How does a binder cover a broad patch of leucines and aromatic rings while accommodating the charged side chains and backbone groups among them? That is the problem at this site on the coenzyme Q-binding protein COQ10 START domain-containing protein from Ceraceosorus. The binder is a nanobody, and both chains are numbered sequentially. All structures here are computed, so every effect on binding is a prediction rather than a measurement.

Target sequence: MTIAAPFRDLTATPNQPLSRVVFTSGTRVRIAAPREVVWRVITALDEYAEWNSTMRSFELDGAEAAPLREGAKGKMKWDDGSGKPMEVPELITKLADDAIQSTLAWQGLLLPSWLGIAERVQTVSTLPEEGAAACMVTNWESMSGPFAWIGYYLLGLQSKLDQGNATYCHDLKSRCEEVWGRERVV

Starting nanobody: QVQLQQSGGGLVQAGGSLRLSCAASGRTDDIEVMGWFRQAPGKEREFVGGINVESGPITYADSVRGRFTISRDDAKATVYLQMNSLKPEDTAVYYCATLNFTFFGGAFRVFIIWGQGTQVTVSS

This is the structural model for those sequences.
């Protein structure tokens, strides 16, 4: 697998200042497609089942046609083929499409805040020397609180997240480059 | 289902020692992590320390490191918290808990079962 440059440097998330982060699991991947194409794939959460081997869909709470937005709550459906699919309630904590960087973040809602926070961030950034030929996706999850301590010290959770993040980034890269290959021909 | 029964606790002078017990019953072969938490009046419940009962690692919160020790008796399905050099700020209701984690390629779910709680009071 050639996609991932893993990193574990402690990294803040929208709801977790750096000083509170216990550990980070991150991955960077270069994708040979324009930022706009990659961003479209990342934000089409209802189409994840077409390419994503573990995250299958995000279903917004209570609103059938509401657009994705900051503060939206919903359930992320997970199915890794183990026969036990699972739904995780999530809160969209950041959705921004700036000129040089696009950001999507969500926070898991399974835990009361005193037990911990787990929050995932994805950014799509321009690569100045590449123009529209490629962009960089940075995908990380940072955790804080007692749950993060238990996961880190007792359960090897960082390594498990590293594996999941690498798989995600591989799937994303493959999908985006396939989509771009089709669009270039048109 | 797992059930947790706590014992021990009580009143002790500062500098003293106490040992808390947490006995598990029911489907104890599914237990992965046993943890100790405490809650002082007017505060949120906080982590004290924990043990992975399958693989062995133990960790402690910084405020108790060096003073508290977690041990286990597998035959009795029991985890202990030995509390030494007790300080008035250690006064709290102490809870044991089981924590089971299910992991899905970047996501996780935790299932927690709590013991009933044991009061520890450390007087000056």
């Amino acid at each position: 697998m050639t996609i991932a440059a893993p990193f574990r440097d402690l990294t803040a998330t929208p709801n977790q200042p750096l000083s509170r982060v216990v550990f980070t699991s991150g991955t960077r991947v270069r994708i040979a497609a324009p930022r706009e194409v990659v961003w479209r794939v990342i934000t089409a959460l209802d189409e994840y089942a077409e390419w994503n081997s573990t995250m299958r869909s995000f279903e917004l709470d209570g609103a059938e046609a509401a657009p994705l937005r900051e503060g939206a709550k919903g359930k992320m459906k997970w199915d890794d083929g183990s026969g036990k699919p699972m739904e995780v309630p999530e809160l969209i904590t950041k959705l921004a499409d700036d000129a040089i960087q696009s950001t999507l973040a969500w926070q898991g809602l399974l835990l009361p805040s005193w037990l911990g926070i787990a929050e995932r961030v994805q950014t799509v950034s321009t690569l100045p020397e590449e123009g529209a030929a490629a962009c960089m996706v940075t995908n990380w999850e940072s955790m804080s609180g007692p749950f993060a301590w238990i996961g880190y010290y007792l359960l090897g959770l960082q390594s498990k997240l590293d594996q999941g993040n690498a798989t995600y980034c591989h799937d994303l890269k493959s999908r985006c480059e396939e989509v771009w290959g089709r669009e270039r021909v048109v | 289902q797992v059930q947790l029964q706590q014992s021990g606790g009580g009143l002790v002078q500062a500098g003293g020692s106490l040992r808390l017990s947490c006995a598990a019953s029911g489907r104890t072969d599914d237990i992965e992590v046993m943890g100790w938490f405490r809650q002082a009046p007017g505060k949120e419940r906080e982590f004290v320390g924990g043990i992975n009962v399958e693989s062995g690692p133990i960790t402690y919160a910084d405020s108790v490191r060096g003073r508290f020790t977690i041990s286990r008796d597998d035959a009795k399905a029991t985890v202990y918290l030995q509390m030494n050099s007790l300080k008035p700020e250690d006064t709290a209701v102490y809870y044991c808990a089981t924590l089971n984690f299910t992991f899905f390629g970047g996501a996780f779910r935790v299932f927690i079962i709590w013991g009933q709680g044991t009061q520890v009071t450390v007087s000056s």

Each round mutates the parent sequence, meaning the best design so far.

## Round 1: F103M

Problem: What happens when F103M replaces a ring in the binder's CDR3 loop with a flexible chain?

Solution: The prediction comes out about level, and the parent sequence stays. Methionine rests against target L157 and K160 just as phenylalanine does, suggesting that these contacts need no aromatic ring.

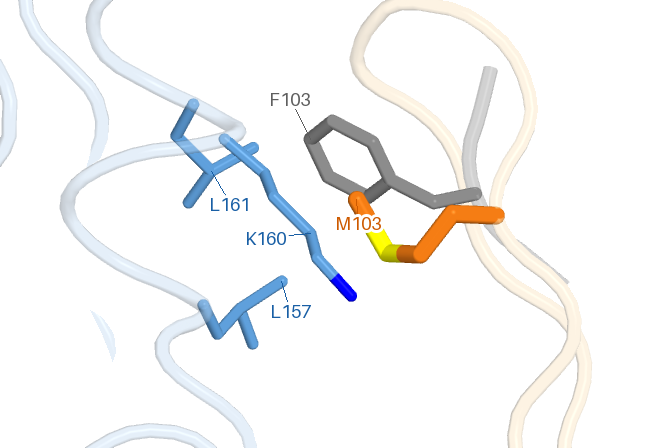
F103M beside target L157, K160 and L161, with the old side chain gray, the new one orange and target residues blue. These views use one predicted model apiece and draw its polar contacts as dashes; the discussion ignores those that don't recur across predictions.

## Round 2: G50R/N52S/L99E/A107G

Problem: How does the binder fare with G50R/N52S in CDR2 and L99E/A107G in CDR3?

Solution: It comes out far behind in the prediction and is discarded. No reliable bound arrangement emerges. In the parent sequence, L99 touches target I150 and G50 lies near target L154, so placing charges beside nonpolar groups is a plausible cause, though no mutation is isolated.

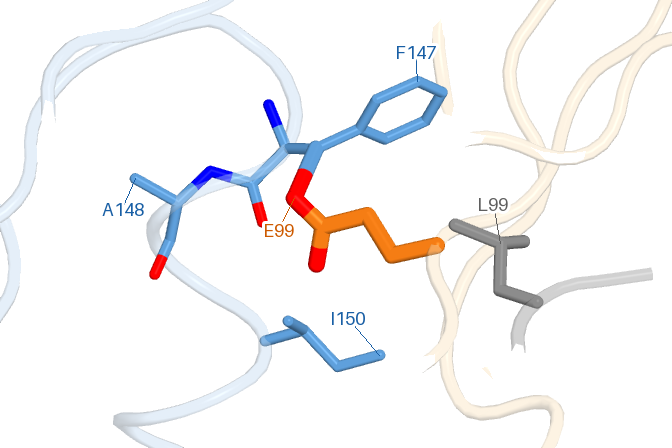
L99E with target F147, A148 and I150.

## Round 3: G106N/V110F

Problem: What follows from enlarging two CDR3 residues with G106N/V110F?

Solution: Predicted binding hardly moves, so neither is kept. N106 trades glycine's backbone hydrogen bond to target R120 for a bond to target N165 and packing against W78, R120, L161 and G164. F110 keeps target L111 but exchanges F147 for L110 and L115. Gains and losses may cancel.

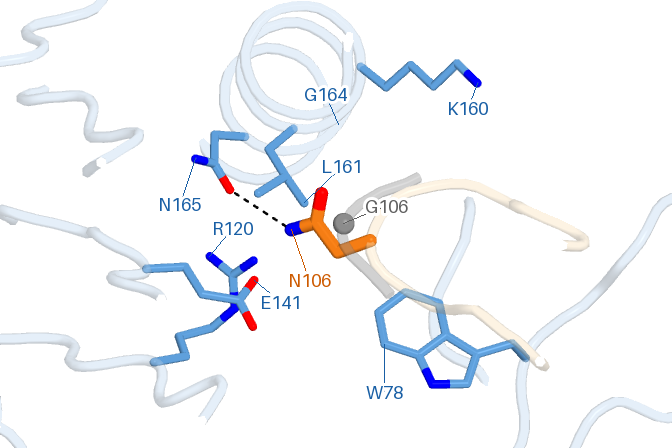
G106N among target W78, R120, L161, G164 and N165.

## Round 4: E32D/F104V

Problem: What does shortening side chains in CDR1 and CDR3 with E32D/F104V do?

Solution: The pair comes out ahead in the prediction and enters the parent sequence. V104 retains target W78, D80 and M86 and adds D79, while binder G105 gains a backbone hydrogen bond to target D80. D32 largely withdraws from target L155. Valine may let the loop settle closer, but the two effects cannot be separated.

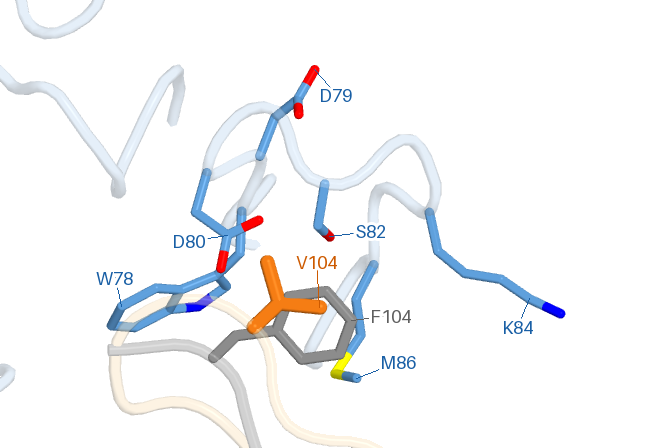
F104V with target W78, D79, D80 and M86.

## Round 5: D32N/L99K

Problem: D32N/L99K removes a negative charge from CDR1 and adds a positive one to CDR3. What results?

Solution: The variant falls far behind in the prediction and is dropped. It cannot be placed on the target with confidence. Both original residues only graze the target, D32 at L155 and L99 at I150. As in round 2, suspicion falls on a charge at position 99, without proof.

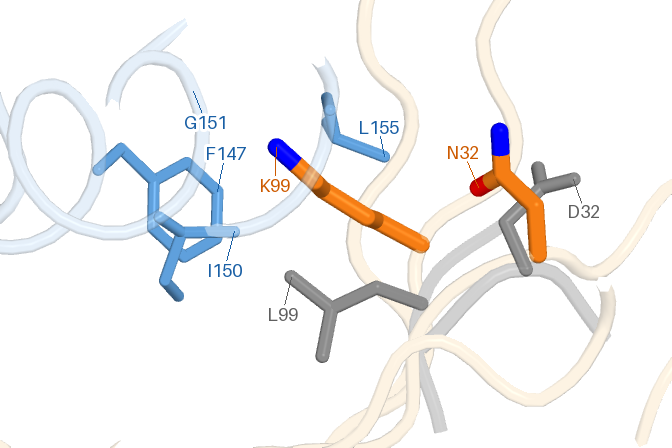
D32N/L99K near target F147, I150 and L155.

## Round 6: N52I

Problem: How does N52I, a polar-to-nonpolar swap in CDR2, fare?

Solution: This single mutation puts the design far behind in the prediction, so N52 stays. Isoleucine touches target L154, but its side chain cannot replace asparagine's hydrogen bond to that residue's backbone. Binder V33 and T59 also lose contact with target L154 and Y153, respectively. The bond probably positions this whole part of the interface.

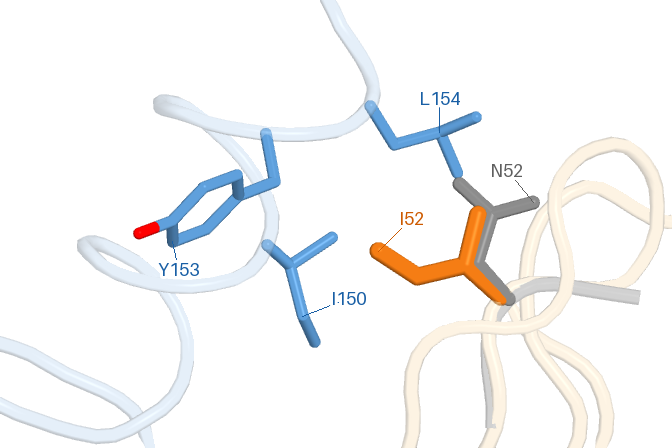
N52I near target I150, Y153 and L154, with the old binder laid onto the new pose.

## Round 7: G105Q

Problem: What if G105Q gives a CDR3 glycine a long polar side chain?

Solution: The prediction is roughly a tie, and glycine remains. Q105 keeps the backbone bond to target D80, touches T54, and hydrogen-bonds to T167 and the Q163 backbone. Binder V104 loses target D79. The new bonds may only repay the cost of stripping water from polar groups.

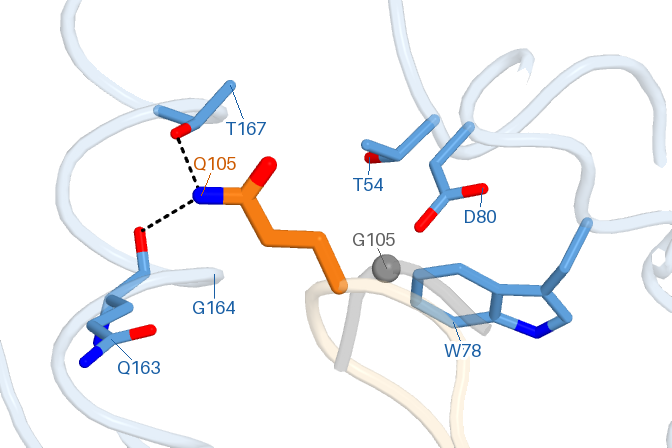
G105Q with target T54, D80, Q163 and T167.

## Round 8: P57V/F101I/G105L/F108K

Problem: Where do P57V in CDR2 and F101I/G105L/F108K in CDR3 leave the design?

Solution: It ends up behind in the prediction and is set aside. K108 forms a salt bridge with target E141 but gives up phenylalanine's packing against M143 and L157. L105 loses the backbone bond to target D80, and binder V104 loses target W78, D79 and M86. V57 meets target L154, and I101 keeps the old partners. Together, the losses seem to outweigh the salt bridge.

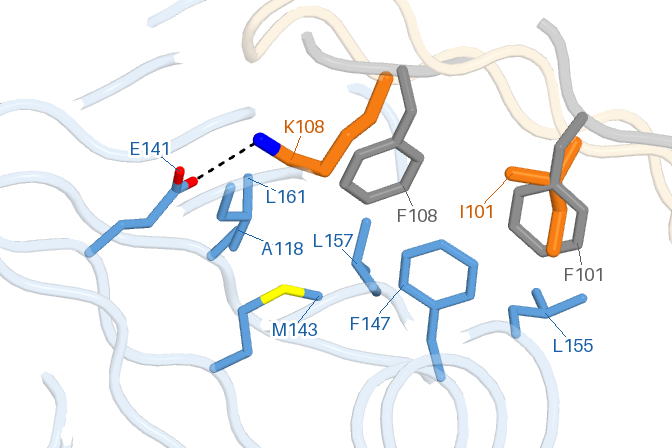
F101I/F108K among target E141, M143, F147, L155 and L157.

## Round 9: L99I

Problem: Does moving a side-chain branch in CDR3 with L99I matter?

Solution: The design comes out about even in the prediction, leaving the parent sequence unchanged. Both isomers merely brush target I150, although binder F101 loses target F147. The position appears to tolerate a similar nonpolar shape.

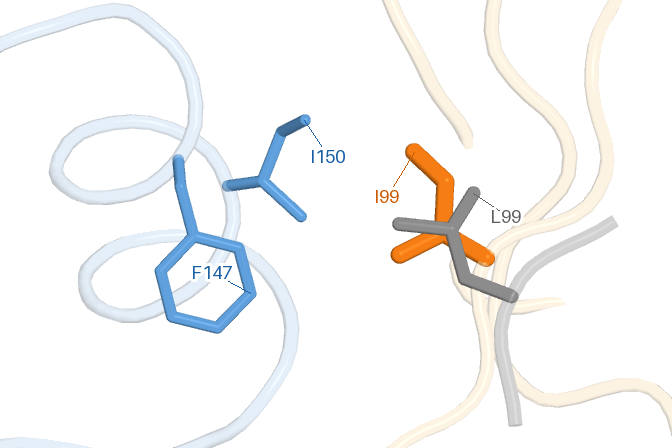
L99I beside target F147 and I150.

## Round 10: A107G

Problem: What is the effect of removing one CDR3 methyl group with A107G?

Solution: The prediction puts it ahead, and it is carried forward. Alanine sits against target W78, whereas glycine only skims W78 and M86. Elsewhere, binder L99 gains contact with target I150, so backbone freedom may help seat the loop. Round 2's setback therefore probably arises from its other mutations.

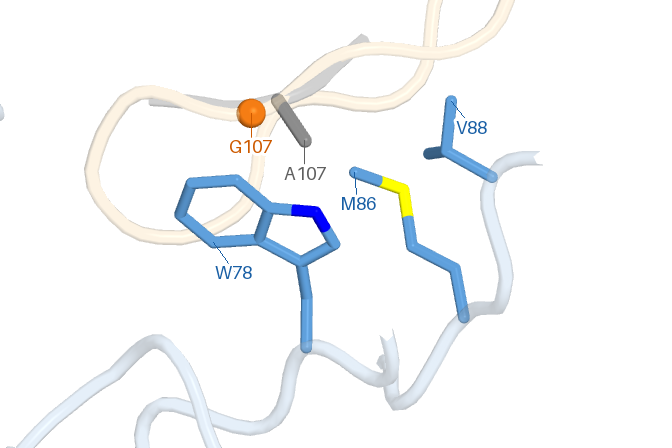
A107G with target W78, M86 and V88.

## Round 11: F101L

Problem: How does the aromatic-to-aliphatic swap F101L in CDR3 compare?

Solution: Leucine comes out ahead in the prediction and joins the parent sequence. It keeps target L155 and releases F147. Meanwhile, binder F103 reaches target L161, and the G105 backbone bonds to target T54. The benefit may lie in how the rest of the loop adjusts.

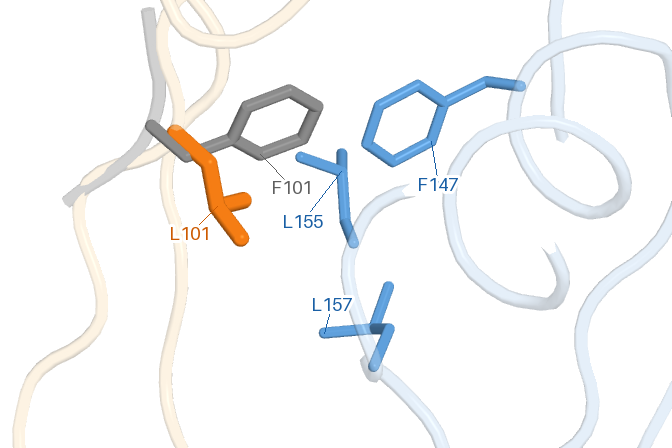
F101L beside target F147, L155 and L157.

## Round 12: V33L/P57W/R109N/I112L

Problem: What happens when V33L/P57W/R109N/I112L alters all three binding loops?

Solution: The combination lands far behind in the prediction and is not kept. L33 loses valine's contact with target I150, and N109 loses arginine's contact with target M86 and its bond to the E87 backbone. W57 and L112 remain marginal. Binder T59 also parts from target W149 and Y153, and binder L99 from target I150. Disturbed packing along that target helix is a plausible cause.

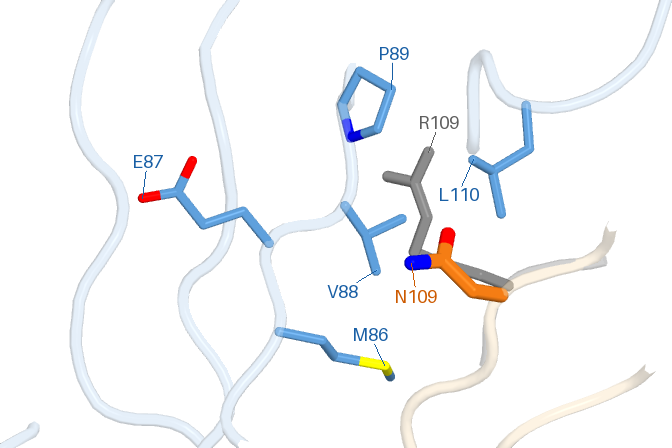
R109N with target M86, E87 and L110.

## Round 13: I31V/L99I/F103M/R109D

Problem: How does I31V in CDR1 combine with L99I/F103M/R109D in CDR3?

Solution: This set moves ahead in the prediction and becomes the parent sequence. The contacts do not explain why. Position 31 has no steady partner before or after, I99 loses target F147, and M103 loses target L161. D109 retains target M86 but loses L110 and the E87 bond, and the G105 bond to target T54 disappears. No single mutation can be credited.

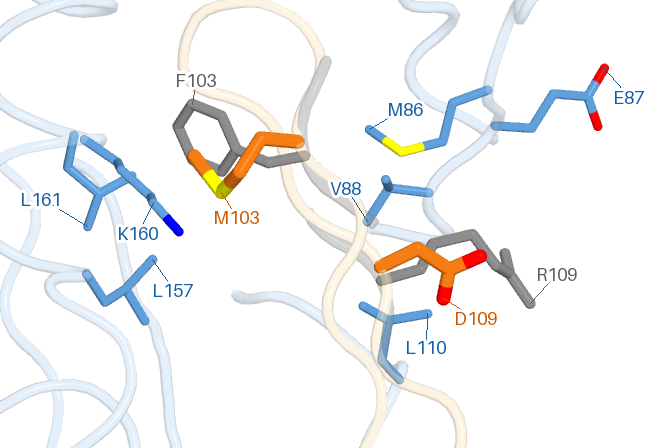
F103M/R109D with target M86, E87, L110, L157, K160 and L161.

## Round 14: G105H

Problem: What does introducing a ring into CDR3 with G105H do?

Solution: Histidine comes out behind in the prediction, so glycine stays. Where glycine makes only glancing contacts, H105 presses against target T54 and D80 and bonds to the S53 backbone. However, binder G106 loses its backbone bond to target R120, suggesting that the ring displaces the loop.

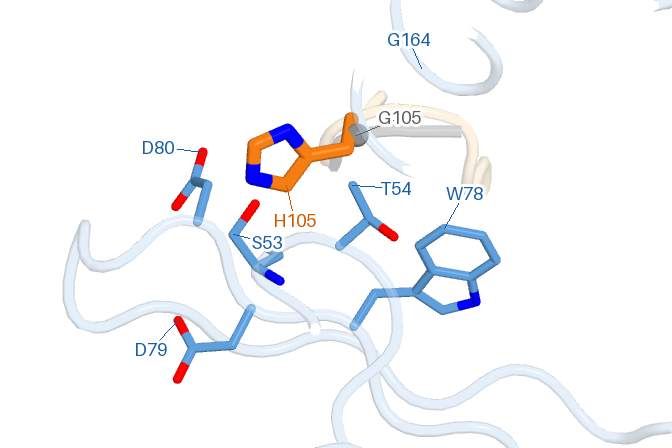
G105H near target S53, T54, W78 and D80.

## Round 15: G50E/L101M/G105Y/D109M

Problem: What comes of G50E in CDR2 together with L101M/G105Y/D109M in CDR3?

Solution: The prediction leaves this variant far behind, and the parent sequence stands. With no dependable complex, the fate of the contacts from L101 to target L155 and D109 to target M86 is unknown. A charge near target L154 or crowding by tyrosine could contribute.

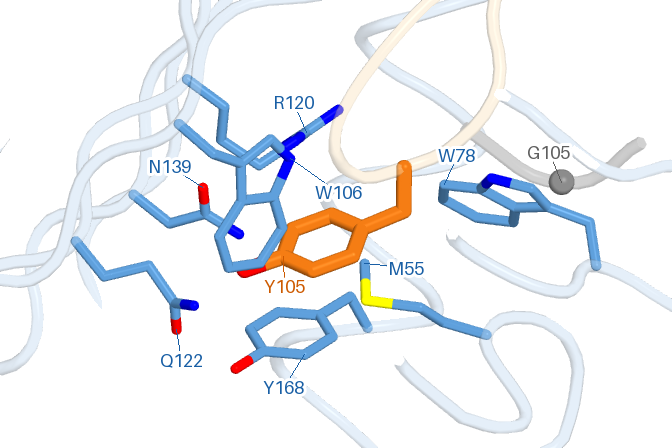
G105Y laid onto the earlier design's pose, among target M55, W78, W106, R120 and Y168.

## What this target wants

The best design comes from round 13 and is far ahead of the start in the prediction. It carries I31V/E32D/L99I/F101L/F103M/F104V/A107G/R109D.

Final nanobody: QVQLQQSGGGLVQAGGSLRLSCAASGRTDDVDVMGWFRQAPGKEREFVGGINVESGPITYADSVRGRFTISRDDAKATVYLQMNSLKPEDTAVYYCATINLTMVGGGFDVFIIWGQGTQVTVSS

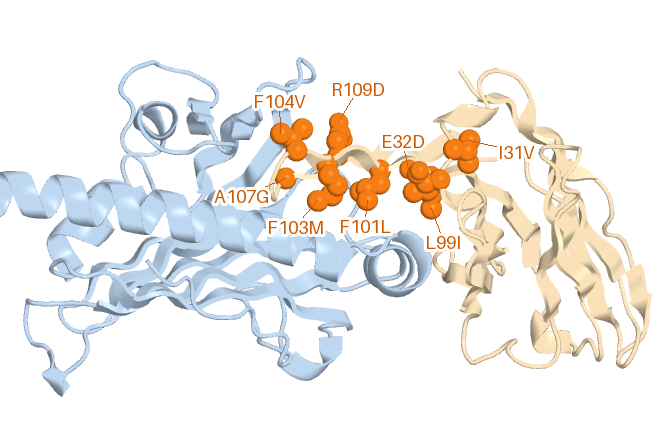
The final complex, with the target pale blue, the binder pale orange and side chains that differ from the start as orange spheres.

The predictions favor nonpolar coverage of target I150, L154 and L155 by binder V33, F47, I99 and L101, with hydrogen bonds from N52 to the target L154 backbone and from T59 to target W149. Binder framework residues F37, E44 and R45 cover target W114 and L115.

In CDR3, they favor a compact V104 against target W78 and M86, methionine or phenylalanine at 103 against target L157, and a large nonpolar F108 against target M143. Glycine is preferred at 107 and suffices at 105 and 106, while position 109 need not be positive.

The clearest thing to avoid is losing the N52 hydrogen bond. Histidine at 105 is also disfavored, as are charges at 50, 99 and 108, though the evidence on those charges comes only from combined mutations.